Nanobody design against an HTH HARE-type domain-containing protein

The target is an HTH HARE-type domain-containing protein from Eubacteriales, possibly a single domain of it.

Target sequence: MSEFDQFLDIQREIAEATLKIIDKYKGEEAPKKQRTYKLNLVEDILRSAGKPLHISEIIEIAERRFNVTLERDSIVSALVKKVKVGQKFIRTAPNTFSLKKGDGHD

Starting nanobody, numbered sequentially along the chain: QVQLQESGGGLVQPGGSLRLSCAASGSISSSDDVGWYRQAPGKQREPVAISFSVGSTLYAEPVKGRFTISRDNAQNKVYLQMNSLKPEDTAVYYCWLYDAKTEEPSWGQGTQVTVSS

Predicted structure:
């Protein structure tokens, strides 16, 4: 309602954007913590499914079930990196992932 | 459909503790996921802690080591122990349950937590 409240919201958005730019130039990425969290969510999505899922299905489940938005290019890049180093995930088909077999001690 | 009701919110000084409780109107199955989300002013609702039916627990990075989720399926309760509270933890906290059979989420009405000196 208030024009002043709208002004404050805009100023908040500008400040947040500036902080993101500063973090980028300093060589730190605040999203690394958020990306790790999102990878942990994907792990639990795959564990609950018990089968390989296409990235589109993983994104849909994350949003619909958990109210978490996964950006496709970011999450695929993170998953492929883990697959390349043999950690937690395998790729079973194009853009399709599951948990690595025989790596868990349960 | 399960109805969820939170309690235990309030005003607390930084460094303090609160324990949130969530009562479910129906049974909480061992196959259900349960959790706590929060929404600070001007922000989207975000997950804080999730207890997955498969036994794992996920915490948001800002709360790791300070918050602990627990569930008591026999009493149809979910808890969030919040220690070392910070002003940044100020939000409305929502109980959440994902029913594995119906594949539908349930949300509580929310309880306000305010951390202020």
């Amino acid at each position: 309602m208030s024009e002043f409240d709208q002004f404050l919201d805009i100023q908040r958005e500008i400040a947040e954007a500036t902080l993101k730019i500063i973090d980028k130039y300093k060589g730190e990425e605040a999203p690394k913590k958020q990306r790790t969290y999102k990878l942990n969510l994907v792990e639990d999505i795959l564990r609950s499914a018990g089968k390989p899922l296409h990235i589109s299905e993983i994104i849909e489940i994350a949003e619909r079930r958990f109210n978490v938005t996964l950006e496709r290019d970011s999450i695929v890049s993170a998953l492929v990196k883990k697959v390349k180093v043999g950690q937690k995930f395998i790729r079973t088909a194009p853009n399709t992932f599951s948990l690595k077999k025989g790596d868990g001690h349960d | 459909q399960v109805q969820l009701q939170e309690s235990g919110g309030g005003l607390v000084q930084p460094g303090g503790s609160l324990r949130l409780s969530c009562a479910a109107s129906g049974s909480i199955s061992s196959s259900d996921d349960v959790g706590w989300y929060r929404q600070a002013p001007g922000k989207q609702r975000e997950p804080v802690a999730i207890s997955f039916s498969v036994g794992s627990t996920l915490y948001a990075e800002p709360v790791k080591g300070r918050f602990t989720i627990s569930r008591d399926n026999a009493q149809n309760k979910v808890y969030l122990q919040m220690n070392s509270l910070k002003p940044e933890d100020t939000a409305v906290y929502y109980c959440w349950l994902y029913d594995a059979k119906t594949e539908e989420p349930s949300w509580g009405q929310g309880t306000q937590v305010t951390v202020s000196s």

All structures and outcomes here are computed, and none has been confirmed by experiment.

The first trial makes Tyr59Leu in CDR2 and Tyr98Glu in CDR3, and the complex is predicted to form less readily than with the starting design. The binder's Tyr59 only grazes target Tyr37, while its Tyr98 lies against target Arg65. The variant has no reliable pose, so neither mutation can be singled out, although a carboxylate offered to that arginine evidently does not rescue the pair.

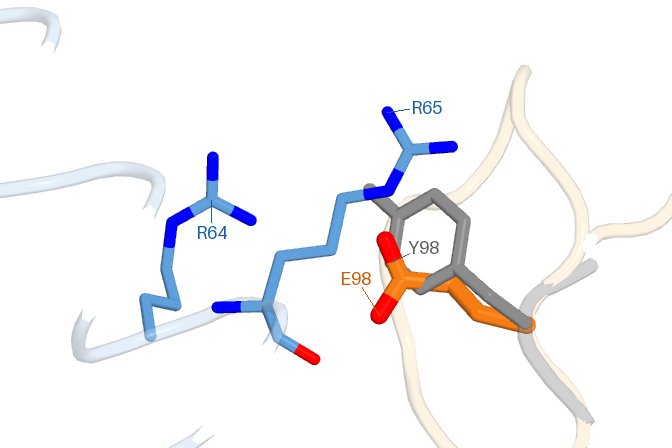
Tyr98Glu overlaid on the earlier pose near target Arg64 and Arg65, with the old side chain gray, the new one orange and target residues blue. Only one of the repeated predictions is pictured each time, with dashes for its possible hydrogen bonds; some don't hold up in repeat predictions, and the text doesn't count them.

The Val54Thr variant, in CDR2, looks like a better binder in the prediction and becomes the working design. Both side chains rest against target Arg47. Threonine keeps valine's shape but trades a methyl for a hydroxyl, which plausibly suits a polar patch formed by the target's Arg47 and Asp44.

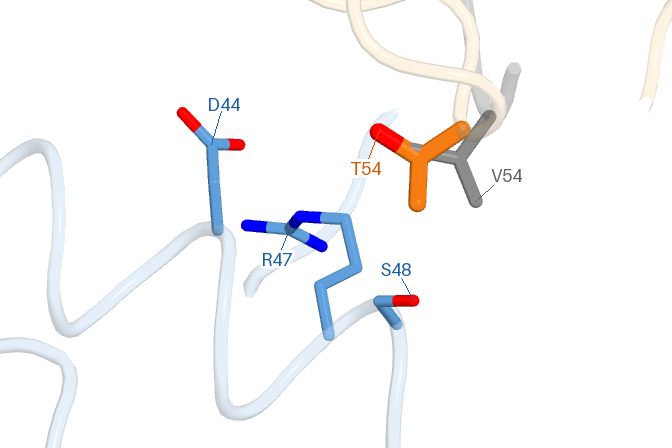
Val54Thr with target Asp44, Arg47 and Ser48.

Next come Phe52Gln in CDR2 and Tyr98Asp, and the predicted call is much reduced binding. The binder's Phe52 packs against target Leu41, Asp44 and Phe66, and Tyr98 covers target Arg65. No dependable pose remains. Replacing both rings with smaller polar groups probably gives up too much buried surface, though the cost cannot be divided between them.

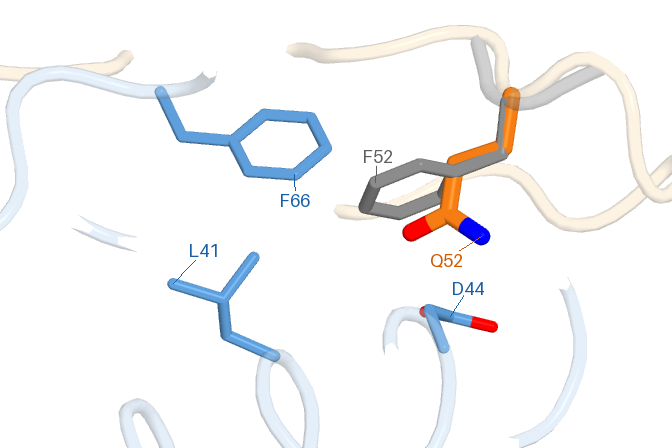
Phe52Gln overlaid on the earlier pose, with target Leu41, Asp44 and Phe66.

Against the working design, the Tyr98Arg variant loses heavily on predicted affinity. This single mutation shows that position 98 matters in its own right. A tyrosine ring offers target Arg65 a flat face to lie on, whereas arginine brings a flexible chain and a like charge, a likely reason the model cannot place the variant with confidence.

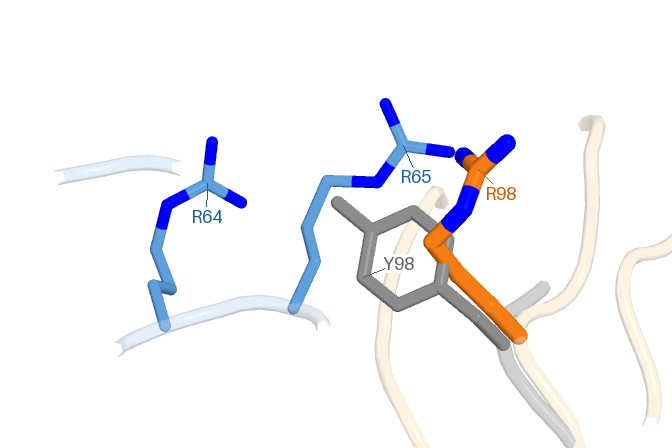
Tyr98Arg overlaid on the earlier pose, with target Arg64 and Arg65.

With Ile50Val in CDR2, the complex is expected to form far less readily. The binder's Ile50 sits against target Phe66, and the valine variant finds no settled pose. Only one methylene is removed, which suggests that the packing around this target ring needs isoleucine's full reach.

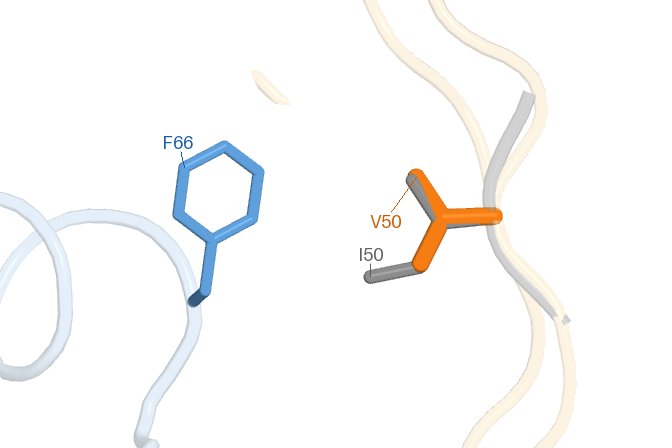
Ile50Val overlaid on the earlier pose, with target Phe66.

The variant carrying Leu58Glu and Tyr59Phe, both in CDR2, is modelled as a worse binder than the working design. The binder's Leu58 nestles among target Tyr37, Asn40 and Leu41, while Tyr59 is peripheral. The new pose is uncertain. A charge on that largely nonpolar patch is the likelier cause, but the trial does not separate the mutations.

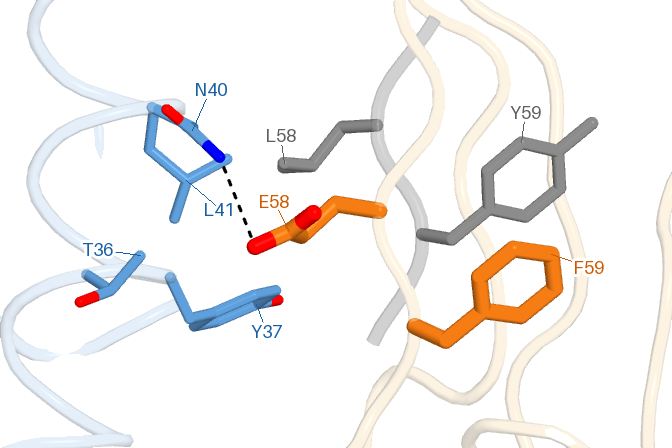
Leu58Glu and Tyr59Phe with target Thr36, Tyr37, Asn40 and Leu41.

For Ser53Ala in CDR2 together with Tyr98Asn, the prediction is reduced binding. The binder's Ser53 has no consistent contact with the target, so the more obvious loss is the ring against target Arg65, which a short amide would struggle to replace. Without a trustworthy pose, an effect of Ser53Ala on the loop cannot be excluded.

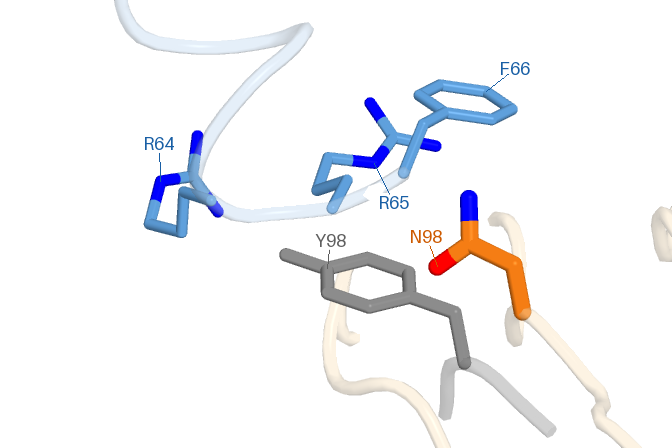
Tyr98Asn with target Arg64, Arg65 and Phe66.

Pairing Ile50Val with Tyr98Ser loses to the working design by a wide margin in computed affinity. Both mutations shrink side chains that touch the target, at Phe66 and Arg65 respectively, and no clear pose emerges. Since Ile50Val already carries a large penalty alone, the trial says little about serine at 98.

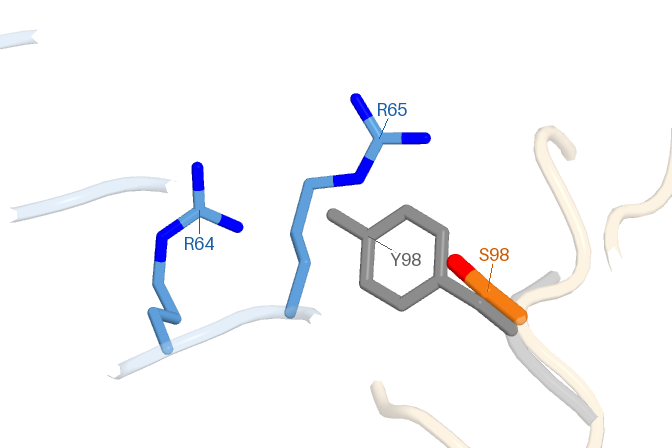
Tyr98Ser overlaid on the earlier pose, with target Arg64 and Arg65.

With Tyr98Val alone, the complex is predicted to form much less readily. Valine is uncharged, yet the model again fails to settle on a pose. Charge repulsion therefore cannot be the whole story at this position, and the tyrosine probably contributes through its reach and shape against target Arg65.

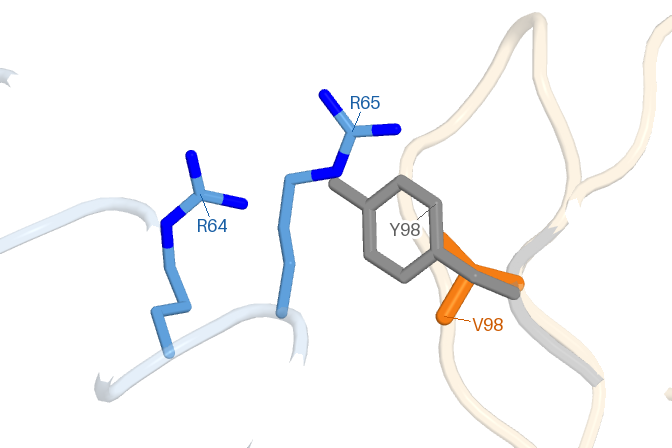
Tyr98Val overlaid on the earlier pose, with target Arg64 and Arg65.

The Asp32Asn variant, in CDR1, looks like a better binder by prediction and joins Thr54 in the working design. Neither the aspartate nor the asparagine makes lasting contact with the target, so contacts do not explain the gain. Removing a negative charge might affect the loop or the neighbouring binder Asp33, but that is conjecture.

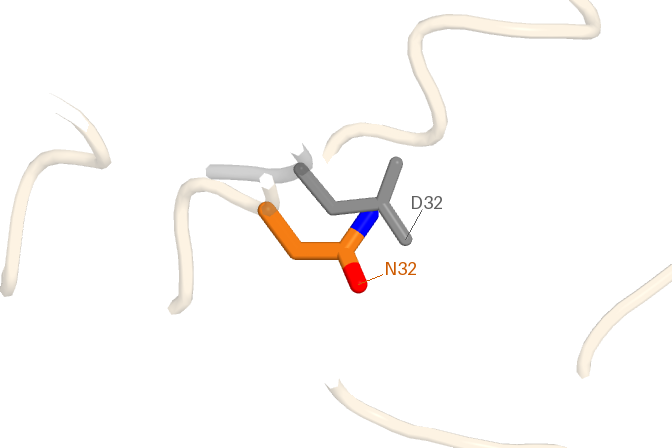
Asp32Asn, with no target residue near enough to be drawn.

The next trial combines Asp33Ile in CDR1 with Trp96Asp in CDR3, and the predicted call is a steep drop in binding. The binder's Asp33 forms a salt bridge with target Arg65, and Trp96 leans on target Phe66. The variant, which cannot be placed reliably, removes the bridging carboxylate and puts a charge where a ring met a ring. Either could account for the result.

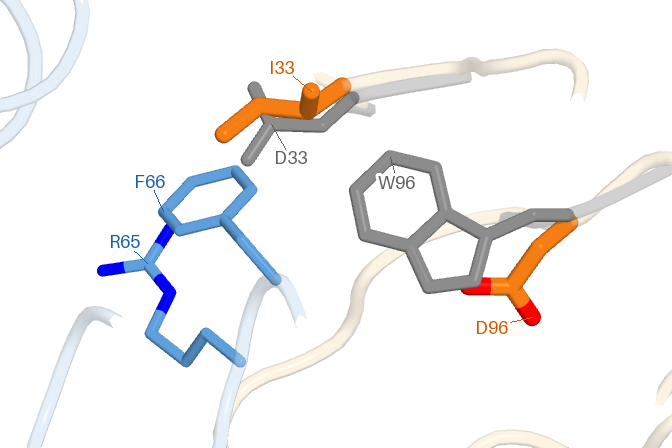
Asp33Ile and Trp96Asp overlaid on the earlier pose, with target Arg65 and Phe66.

Against the working design, Leu58Tyr loses a great deal of predicted affinity. Leucine fits against target Tyr37, Asn40 and Leu41, whereas the tyrosine variant gives no convincing pose. A longer, rigid ring may simply be the wrong shape for that stretch of helix.

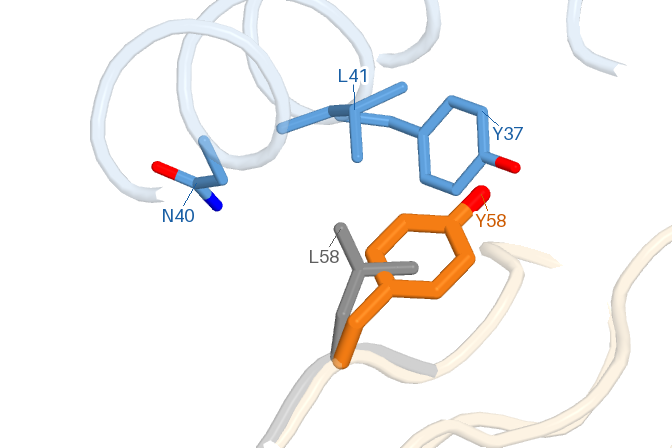
Leu58Tyr overlaid on the earlier pose, with target Tyr37, Asn40 and Leu41.

Upon making Thr54Ser and Trp96Gln together, the complex is predicted to form far more readily, and both are carried into the working design. Thr54, which in the preceding model also hydrogen bonds to target Asp44, gives way to a serine that keeps only the packing on target Arg47. Gln96 gives up the tryptophan's contact with target Phe66 and just brushes Arg65.

Elsewhere, the binder's framework Tyr37 moves its hydrogen bond from the backbone of target Phe66 to that of Arg65, and binder Phe52 loses touch with target Leu41. The contacts alone do not explain so large a gain. Smaller side chains may let the nanobody seat itself differently, but neither mutation can take the credit on its own.

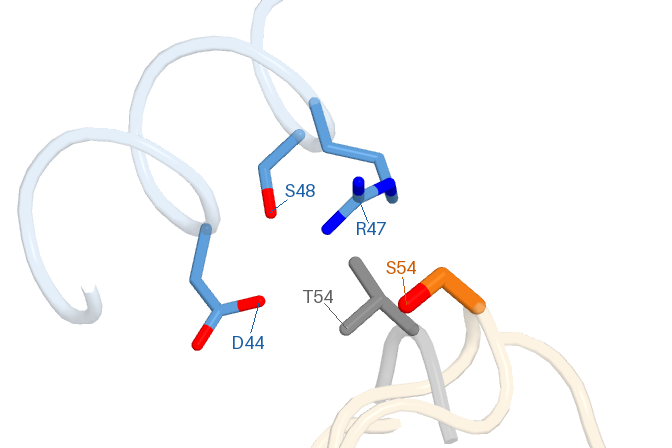
Thr54Ser with target Asp44, Arg47 and Ser48.

The Leu58Phe variant is modelled as a much worse binder than the working design. Phenylalanine still meets target Tyr37 and Leu41 but loses Asn40, and the binder's framework Pro47 picks up target Phe66. This suggests that the ring nudges the interface out of its preferred fit, and that tyrosine's hydroxyl was not the only difficulty at 58.

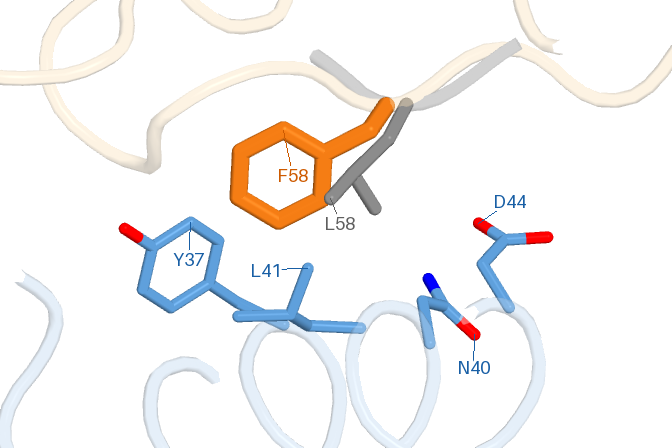
Leu58Phe with target Tyr37, Asn40, Leu41 and Asp44.

For Leu58Ile, the predicted call is sharply reduced binding, with no well-defined pose. Isoleucine matches leucine in size and hydrophobicity but branches closer to the backbone. The patch formed by target Tyr37, Asn40 and Leu41 thus appears to select for leucine's particular shape.

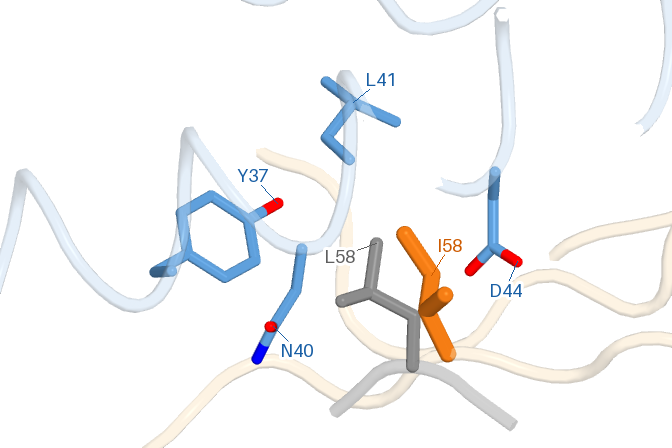
Leu58Ile with target Tyr37, Asn40, Leu41 and Asp44.

Against the working design, Ser56Lys in CDR2 with Tyr98Phe falls far behind on predicted affinity. The binder's Ser56 hydrogen bonds to target Asp44. Lysine could in principle pair with that aspartate, but it is much longer and brings positive charge near target Arg47. Phenylalanine keeps the ring that faced target Arg65 and drops the hydroxyl. The pose is unresolved, and either change could be responsible.

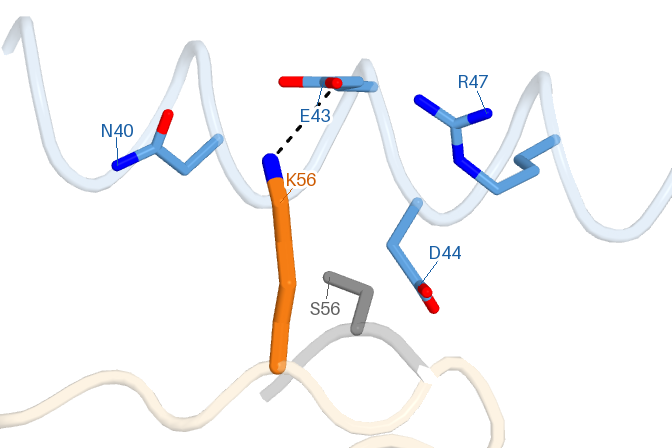
Ser56Lys with target Asn40, Glu43, Asp44 and Arg47.

The best design overall carries Asp32Asn, Val54Ser and Trp96Gln relative to the start. It is predicted to bind far better than the starting nanobody, with moderate confidence in the modelled interface.

Final sequence: QVQLQESGGGLVQPGGSLRLSCAASGSISSSNDVGWYRQAPGKQREPVAISFSSGSTLYAEPVKGRFTISRDNAQNKVYLQMNSLKPEDTAVYYCQLYDAKTEEPSWGQGTQVTVSS

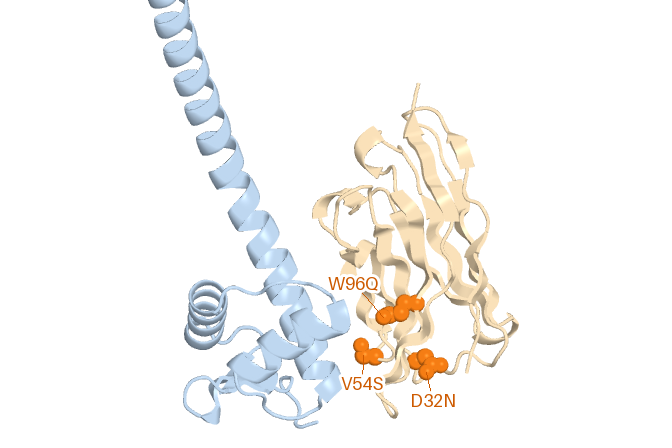
The final complex, with the target pale blue, the binder pale orange and the side chains that differ from the start as orange spheres.

On this mostly helical site, the predictions favor close hydrophobic packing bordered by polar contacts. Target Phe66 is held by the binder's Tyr37, Ile50 and Phe52, and Ile50 should keep its full length. The patch at target Tyr37, Asn40 and Leu41 prefers leucine at binder position 58 over an aromatic ring or isoleucine. Target Arg65 takes a salt bridge from Asp33, a backbone hydrogen bond from binder Tyr37 and packing from Tyr98, and every variant that replaces Tyr98 is predicted to bind worse.

Near target Asp44 and Arg47, the models favor small hydroxyl side chains at binder positions 54 and 56. They also favor neutral amides at 32 and 96, although Gln96 is tested only alongside Ser54. The framework completes the interface, with binder Arg45 making a backbone hydrogen bond to target Asn67, Pro47 against target Val68 and Glu61 against target Lys33. The changes to avoid, by these predictions, are trimming Ile50, reshaping Leu58, replacing Tyr98 and introducing charged side chains at the packing positions, even where an opposite charge on the target lies close by.